Reshaping a minibinder against the ribosomal silencing factor RsfS

The starting design was a helical minibinder of 85 residues that laid its second and third helices against RsfS from Candidatus Karelsulcia muelleri.

Target sequence: MIKNFFLLKSIIDVISRNDGEEITLLNFYNKKNRIYDYFVICNGKSKKHVYYIYQNLKLEKNPNKVEGLEKSQWILIDYINIIVHIFLKEMRVSYNIDNI

Starting binder sequence: MREGATEEEGEEEVLRAIRAARRGELDPMEAMLRVQRLYARWPPEDEAEERVFRRSMGAEDIDLEAMGEAMEELERLRARRRARR

Predicted structure:
């Protein structure tokens, strides 16, 4: 529980330093029967920027699983208890994932 | 989802996961994550697919029935596209 908080902070710091935009944290820590603690969601301005943010996260910590590298329109990074979503900016608007 | 899976195989895997979650055999959050992995790997290609995506996405309030209906619609849309070419 507490150990994943340090990883969470590191992930957010990397995204911020690499100009990730609209950083959003969804906290599931207190949800019954959860399988992950957090979603971290951000945007990149271009496919290259999305991939660049991913590269810097990978340098910080090797992920368990990654999806979407080929198109880099939406890269999903699995850190077991933390899921990171990096969206191409125009893709995020289309999905309404950051509006409640 | 396995590295070499096709779009159709991915859709079938996700539908199986949603059905398992409805039976209580899989955590609803795991089913949602598999939907998200499918969309990350095969993003929506048009407005119709985007509408289905929006219905199936949710971070906190998972509606397995709505998610299942959305994925079945997506499968039909994509099956028609695949049949044309």
């Amino acid at each position: 529980m507490i150990k994943n908080f340090f990883l969470l902070k590191s992930i957010i710091d990397v995204i911020s330093r690499n100009d990730g935009e609209e950083i959003t944290l969804l906290n599931f820590y207190n949800k019954k029967n959860r399988i992950y603690d957090y979603f971290v969601i951000c945007n990149g301005k271009s496919k290259k920027h999305v991939y660049y943010i991913y590269q810097n996260l990978k340098l910080e910590k090797n992920p368990n699983k990654v999806e979407g590298l080929e198109k880099s329109q939406w890269i999903l990074i699995d850190y077991i208890n933390i899921i990171v979503h990096i969206f191409l900016k125009e893709m995020r608007v289309s999905y309404n994932i950051d509006n409640i | 989802m396995r590295e070499g899976a096709t779009e159709e195989e991915g859709e079938e895997e996700v539908l199986r996961a949603i059905r398992a979650a409805r039976r209580g055999e899989l955590d609803p959050m795991e089913a949602m994550l598999r939907v998200q992995r499918l969309y990350a790997r095969w993003p929506p290609e048009d407005e119709a697919e985007e509408r289905v995506f929006r219905r199936s996405m949710g971070a906190e309030d998972i509606d397995l029935e709505a998610m299942g209906e959305a994925m079945e619609e997506l499968e039909r849309l994509r099956a028609r596209r695949r049949a044309r070419r």

The binder's second helix ran from a target loop bearing Ile35 and Tyr36 across strands bearing Phe39, Trp74, Leu76 and Ile83, and its Arg37 formed a salt bridge with target Asp78. The following loop and third helix lay around target Tyr95. All structures and binding effects described here were computed, not measured.

The first variant, Glu30→Ser in the second helix, was a poorer predicted binder and was dropped. Glu30 had rested against target Ile35, and with serine the binder could not be placed reliably. Serine may have been too short to cover that hydrophobic side chain.

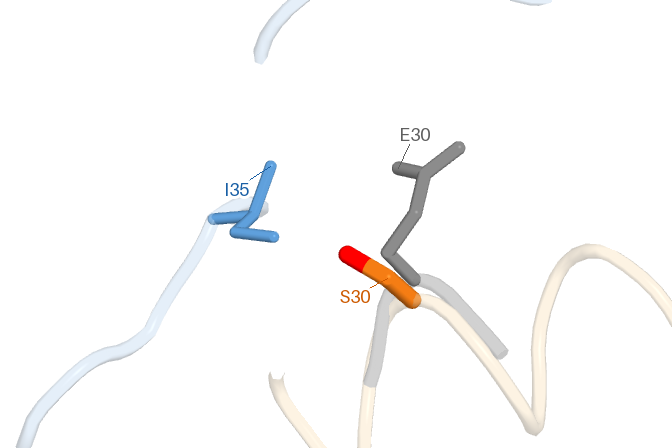
Glu30→Ser beside target Ile35, with the old side chain in gray, the new one in orange and target residues in blue. Dashes in these pictures mark polar contacts in a single prediction; some don't hold up in repeat predictions, and the text doesn't count them.

Met29→Asp with Glu50→Gln was predicted to strengthen binding, giving a new best design so far. In the second helix, Met29 had touched target Phe28 and Tyr36, whereas aspartate lay against Ile35. In the third, position 50 lost a marginal contact with target Ser94, which binder Phe53 now reached. Neither replacement could be credited alone.

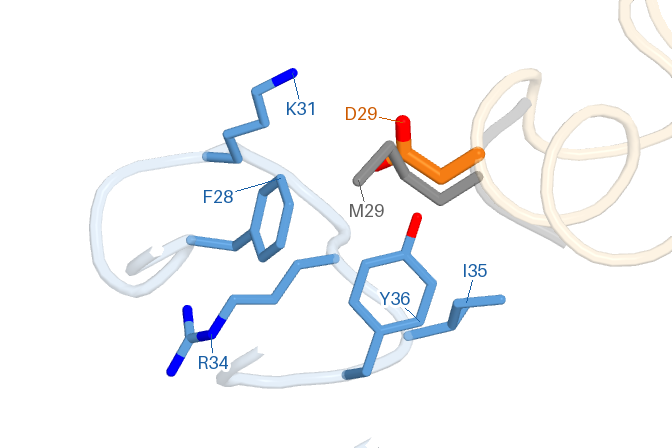
Met29→Asp near target Phe28, Ile35 and Tyr36.

Combining Gln36→Met, Ala40→Arg, Phe53→Tyr and Glu60→Ala gave a far poorer predicted binder, with no dependable placement. The first three positions had all touched target Trp74, and Glu60 had touched target Ile100. A long arginine in place of alanine may have crowded the tryptophan, though this was not isolated.

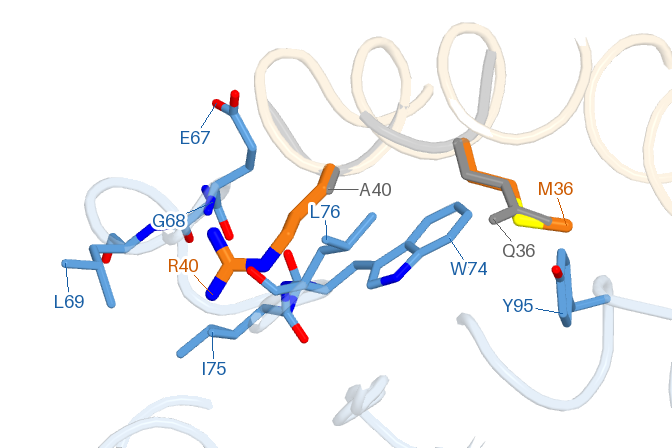
Gln36→Met and Ala40→Arg, laid onto the earlier pose, near target Glu67, Trp74 and Tyr95.

On its own, Gln36→Met was predicted to strengthen binding and was kept. This second-helix position gave up a hydrogen bond to target Tyr95, stayed against Phe39 and Trp74, and gained Ile100. A flexible, nonpolar side chain probably suited this hydrophobic patch better than an amide. Methionine alone therefore did not account for the preceding loss.

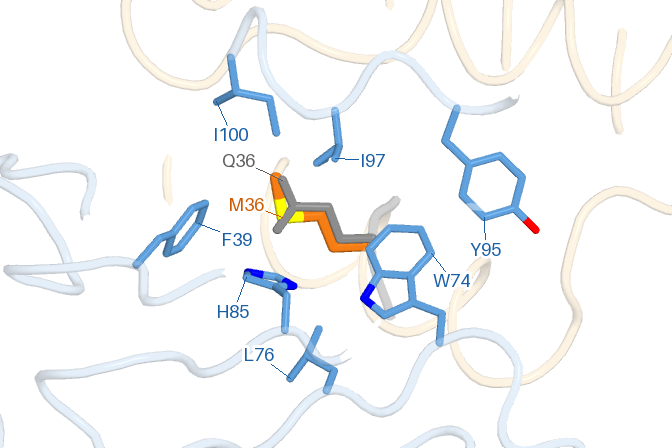
Gln36→Met among target Phe39, Trp74, Tyr95 and Ile100.

Asp29→Leu weakened predicted binding. In the best design so far, Asp29 lay against target Tyr36 and formed a salt bridge with Arg34. Leucine instead met target Phe28 and Ile100, and these hydrophobic contacts apparently did not repay the lost hold on the loop.

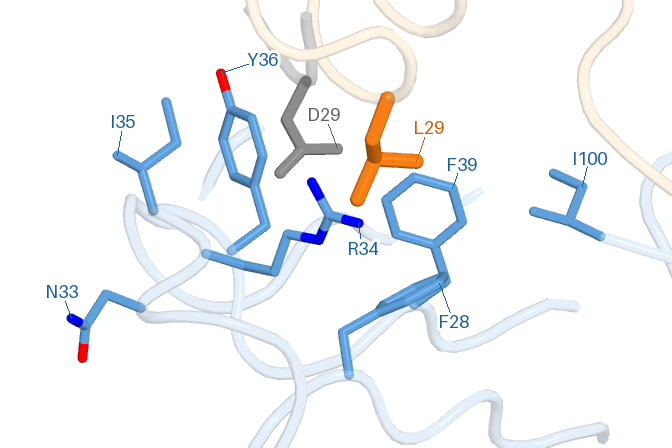
Asp29→Leu near target Phe28, Arg34, Tyr36 and Ile100.

The pair Arg41→Ile and Pro44→Lys was predicted to weaken binding greatly. Arg41 had only grazed the target, but Pro44, in the loop after the second helix, had rested on target Tyr95. The binder now sat differently, with Lys44 hydrogen bonding to the backbone of target Ser16 and Gly20. Losing the rigid proline was a plausible cause, although isoleucine may have contributed.

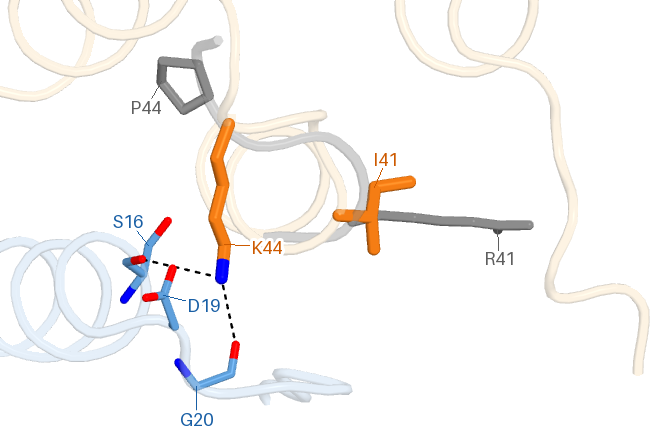
Pro44→Lys and Arg41→Ile, with the old binder laid onto the new pose, near target Ser16, Asp19 and Gly20.

Leu33→Ala, Met57→Gln and Glu60→Asp together made a much poorer predicted binder whose position was uncertain. Leu33 had contacted target Tyr36 and Ile83, and Met57 target Ile97 and Ile100, while Glu60 had no consistent partner. Stripping hydrophobic surface from both helices at once probably cost too much.

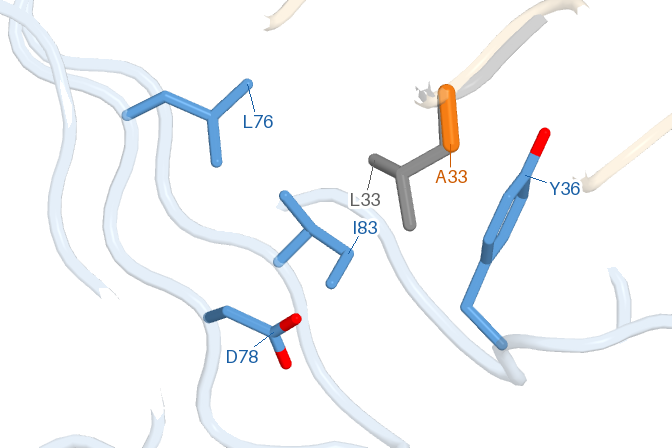
Leu33→Ala, laid onto the earlier pose, near target Tyr36 and Ile83.

Phe53→Ala left predicted binding about the same and was not adopted at this point. The third helix lost the ring's contact with target Trp74, but alanine still touched Tyr95. Binder Met57 reached target Trp74 and binder Tyr39 reached target Tyr95, so neighbours may have compensated.

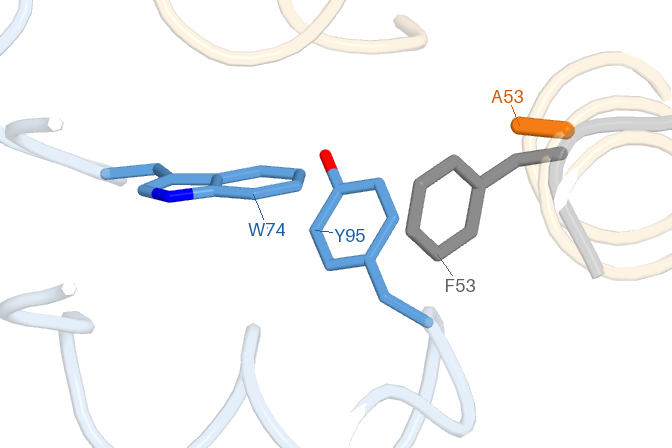
Phe53→Ala beside target Trp74 and Tyr95.

A variant carrying Asp29→Ser, Met36→Leu and Glu60→Leu was a poorer predicted binder. Serine exchanged the salt bridge with target Arg34 for hydrogen bonds to the backbone of Asn33 and Ile35. Leu36 kept target Phe39 and Trp74 but lost Ile100, and both new leucines touched Tyr95. The lost charge pair or the branched shape at position 36 could have been responsible.

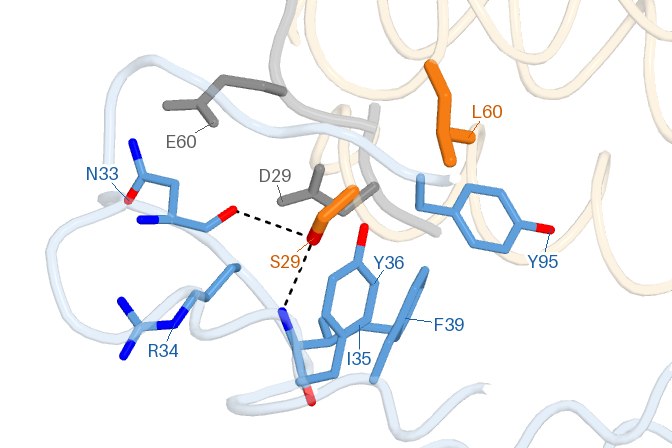
Asp29→Ser and Glu60→Leu with target Asn33, Arg34, Ile35 and Tyr95.

With Pro44→Leu and Phe53→Gln, predicted binding weakened sharply, and no trustworthy arrangement emerged. Both original residues had touched target Tyr95, and Phe53 also Trp74. Since alanine had been tolerated at position 53, the likelier causes were a loosened loop or a polar amide beside the target's aromatic rings.

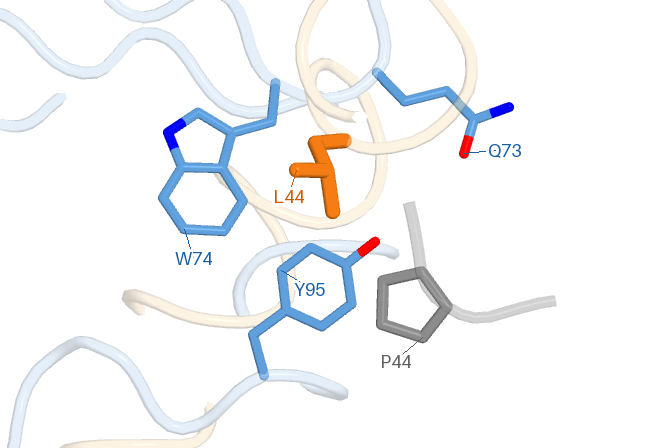
Pro44→Leu, laid onto the earlier pose, near target Gln73, Trp74 and Tyr95.

Met36→Leu, Phe53→Glu and Glu60→Lys also produced a far poorer predicted binder that could not be docked with confidence. Met36 and Phe53 had shared target Trp74, whereas Glu60 lacked a regular contact. An earlier variant with Leu36 had stayed in place, so a charge at position 53 was a reasonable suspect, though an unproven one.

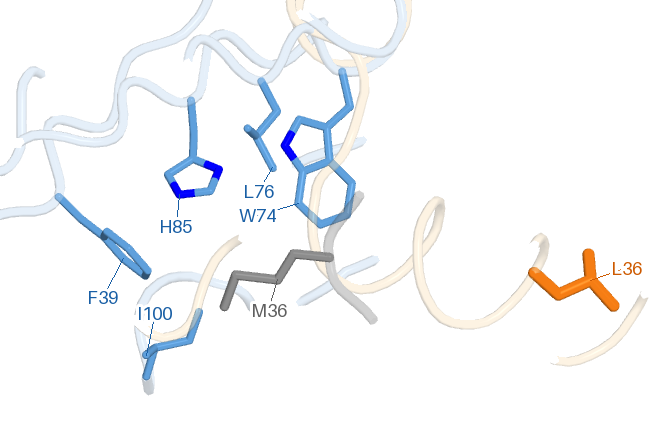
Met36→Leu, laid onto the earlier pose, among target Phe39, Trp74 and Ile100.

The single replacement Pro43→Ala was predicted to weaken binding greatly. This loop proline had lain against target Lys71 and Gln73, and alanine kept only Gln73. A new salt bridge from binder Arg41 to target Glu67 did not compensate. So large an effect from modest contact changes suggested that proline also held the loop in shape.

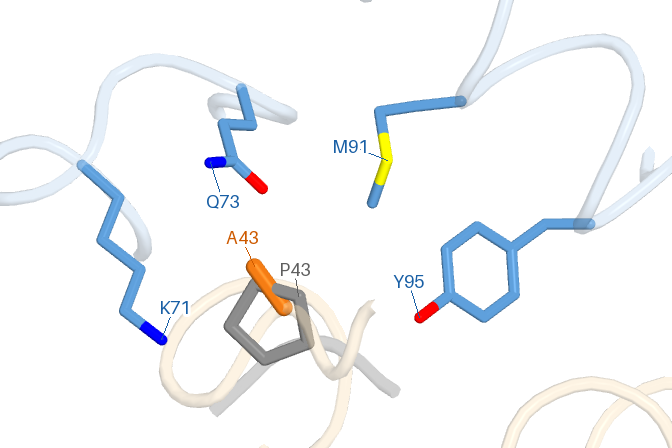
Pro43→Ala beside target Lys71 and Gln73.

Gln50→Met, Phe53→Ala, Met57→Leu and Ala59→Gly yielded a better predicted binder, and all four were carried forward alongside Asp29 and Met36. Where Gln50 had only brushed target Ser94, methionine lay against Met91, Ser94 and Tyr95. Position 57 moved from target Ile97 and Ile100 to Tyr95, while Ala53 and Gly59 made only glancing contacts. Nonpolar packing by Met50 on the target helix may have driven the gain, but no variant isolated it.

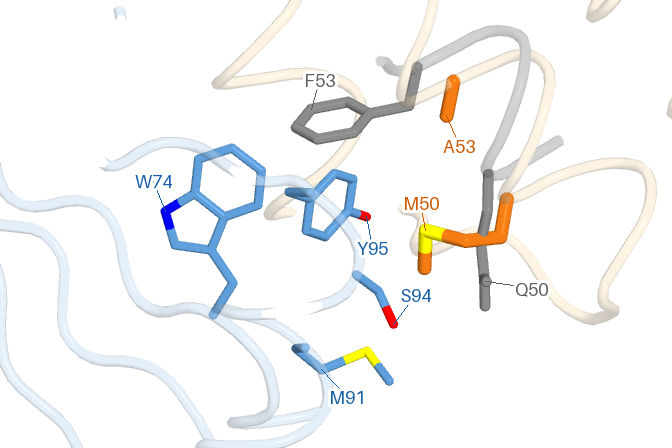
Gln50→Met and Phe53→Ala near target Trp74, Met91, Ser94 and Tyr95.

Adding Asp29→Asn, Met32→Arg and Gly68→Leu strengthened predicted binding, and this became the best design so far. Asn29 kept the contacts with target Asn33, Ile35 and Tyr36, hydrogen bonding to Asn33 instead of the Arg34 backbone. Arg32 reached target Ile100, where methionine had no steady partner, and binder Glu60 gained a salt bridge with target Lys31. Leu68, in the fourth helix, made no lasting target contact, so the contacts did not reveal its role.

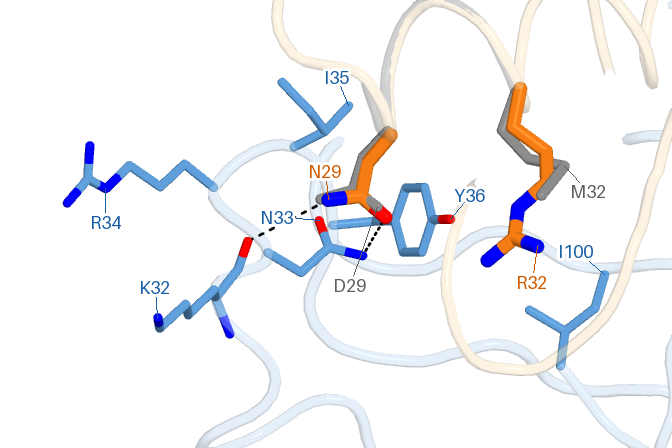
Asp29→Asn and Met32→Arg near target Asn33, Ile35, Tyr36 and Ile100.

Leu33→Tyr made little difference to predicted binding, so leucine stayed. Tyrosine retained target Tyr36 and Ile83, added Leu76 and hydrogen bonded to Asp78. Binder Arg37, however, lost its salt bridge to that same aspartate, and the gain and loss may have cancelled.

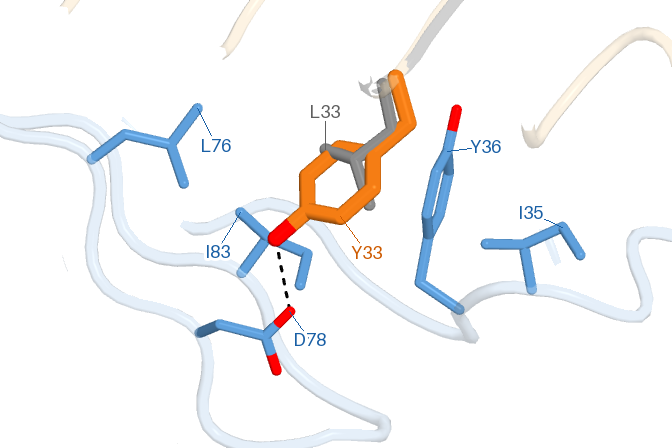
Leu33→Tyr among target Tyr36, Leu76, Asp78 and Ile83.

Pro43→Glu gave a far poorer predicted binder. Glutamate formed a salt bridge with target Lys71 but lost Gln73, and binder Pro44 came away from target Tyr95. As with alanine, the result suggested that proline's shape and rigidity mattered more here than added charge pairs.

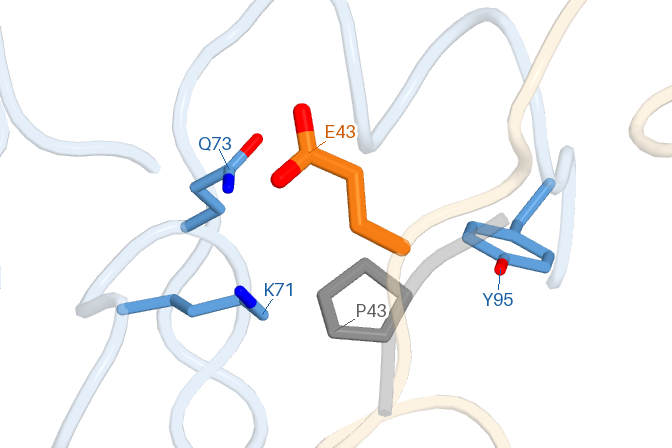
Pro43→Glu near target Lys71, Gln73 and Tyr95.

The best design overall carried Met29→Asn, Met32→Arg, Gln36→Met, Glu50→Met, Phe53→Ala, Met57→Leu, Ala59→Gly and Gly68→Leu. It was a far better predicted binder than the starting design, with a confidently modelled interface.

Final binder sequence: MREGATEEEGEEEVLRAIRAARRGELDPNEARLRVMRLYARWPPEDEAEMRVARRSLGGEDIDLEAMLEAMEELERLRARRRARR

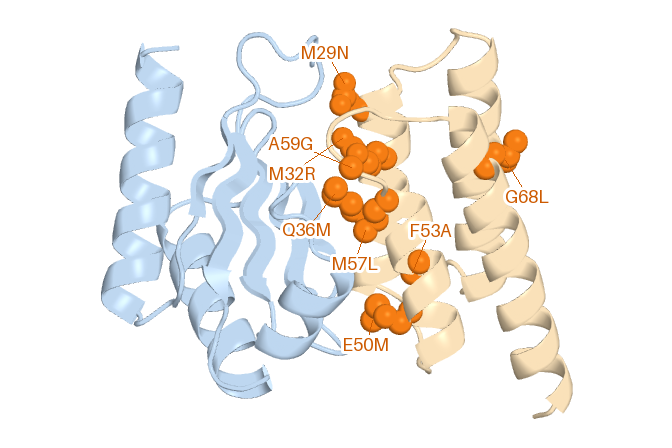
The final complex, with the target in pale blue, the binder in pale orange and side chains that differ from the start as orange spheres.

Against RsfS, the predictions favored a nonpolar helix face over the target's strands: methionine at binder position 36 against target Phe39 and Trp74, and leucine or tyrosine at 33 against target Tyr36 and Ile83. The best design also retained a small Ala40 by target Trp74 and Arg37 paired with target Asp78. At the target loop around Ile35, the predictions preferred glutamate to serine at binder position 30, and aspartate or asparagine at 29. Around target Tyr95 they favored nonpolar Met50 and Leu57, although these, like Asn29 and Arg32, were supported only in combination.

The clearest thing to avoid was replacing binder Pro43, even for a new salt bridge. Evidence from combined replacements argued less directly against removing Pro44, shrinking Leu33, enlarging Ala40 or putting a polar side chain at position 53, where alanine sufficed.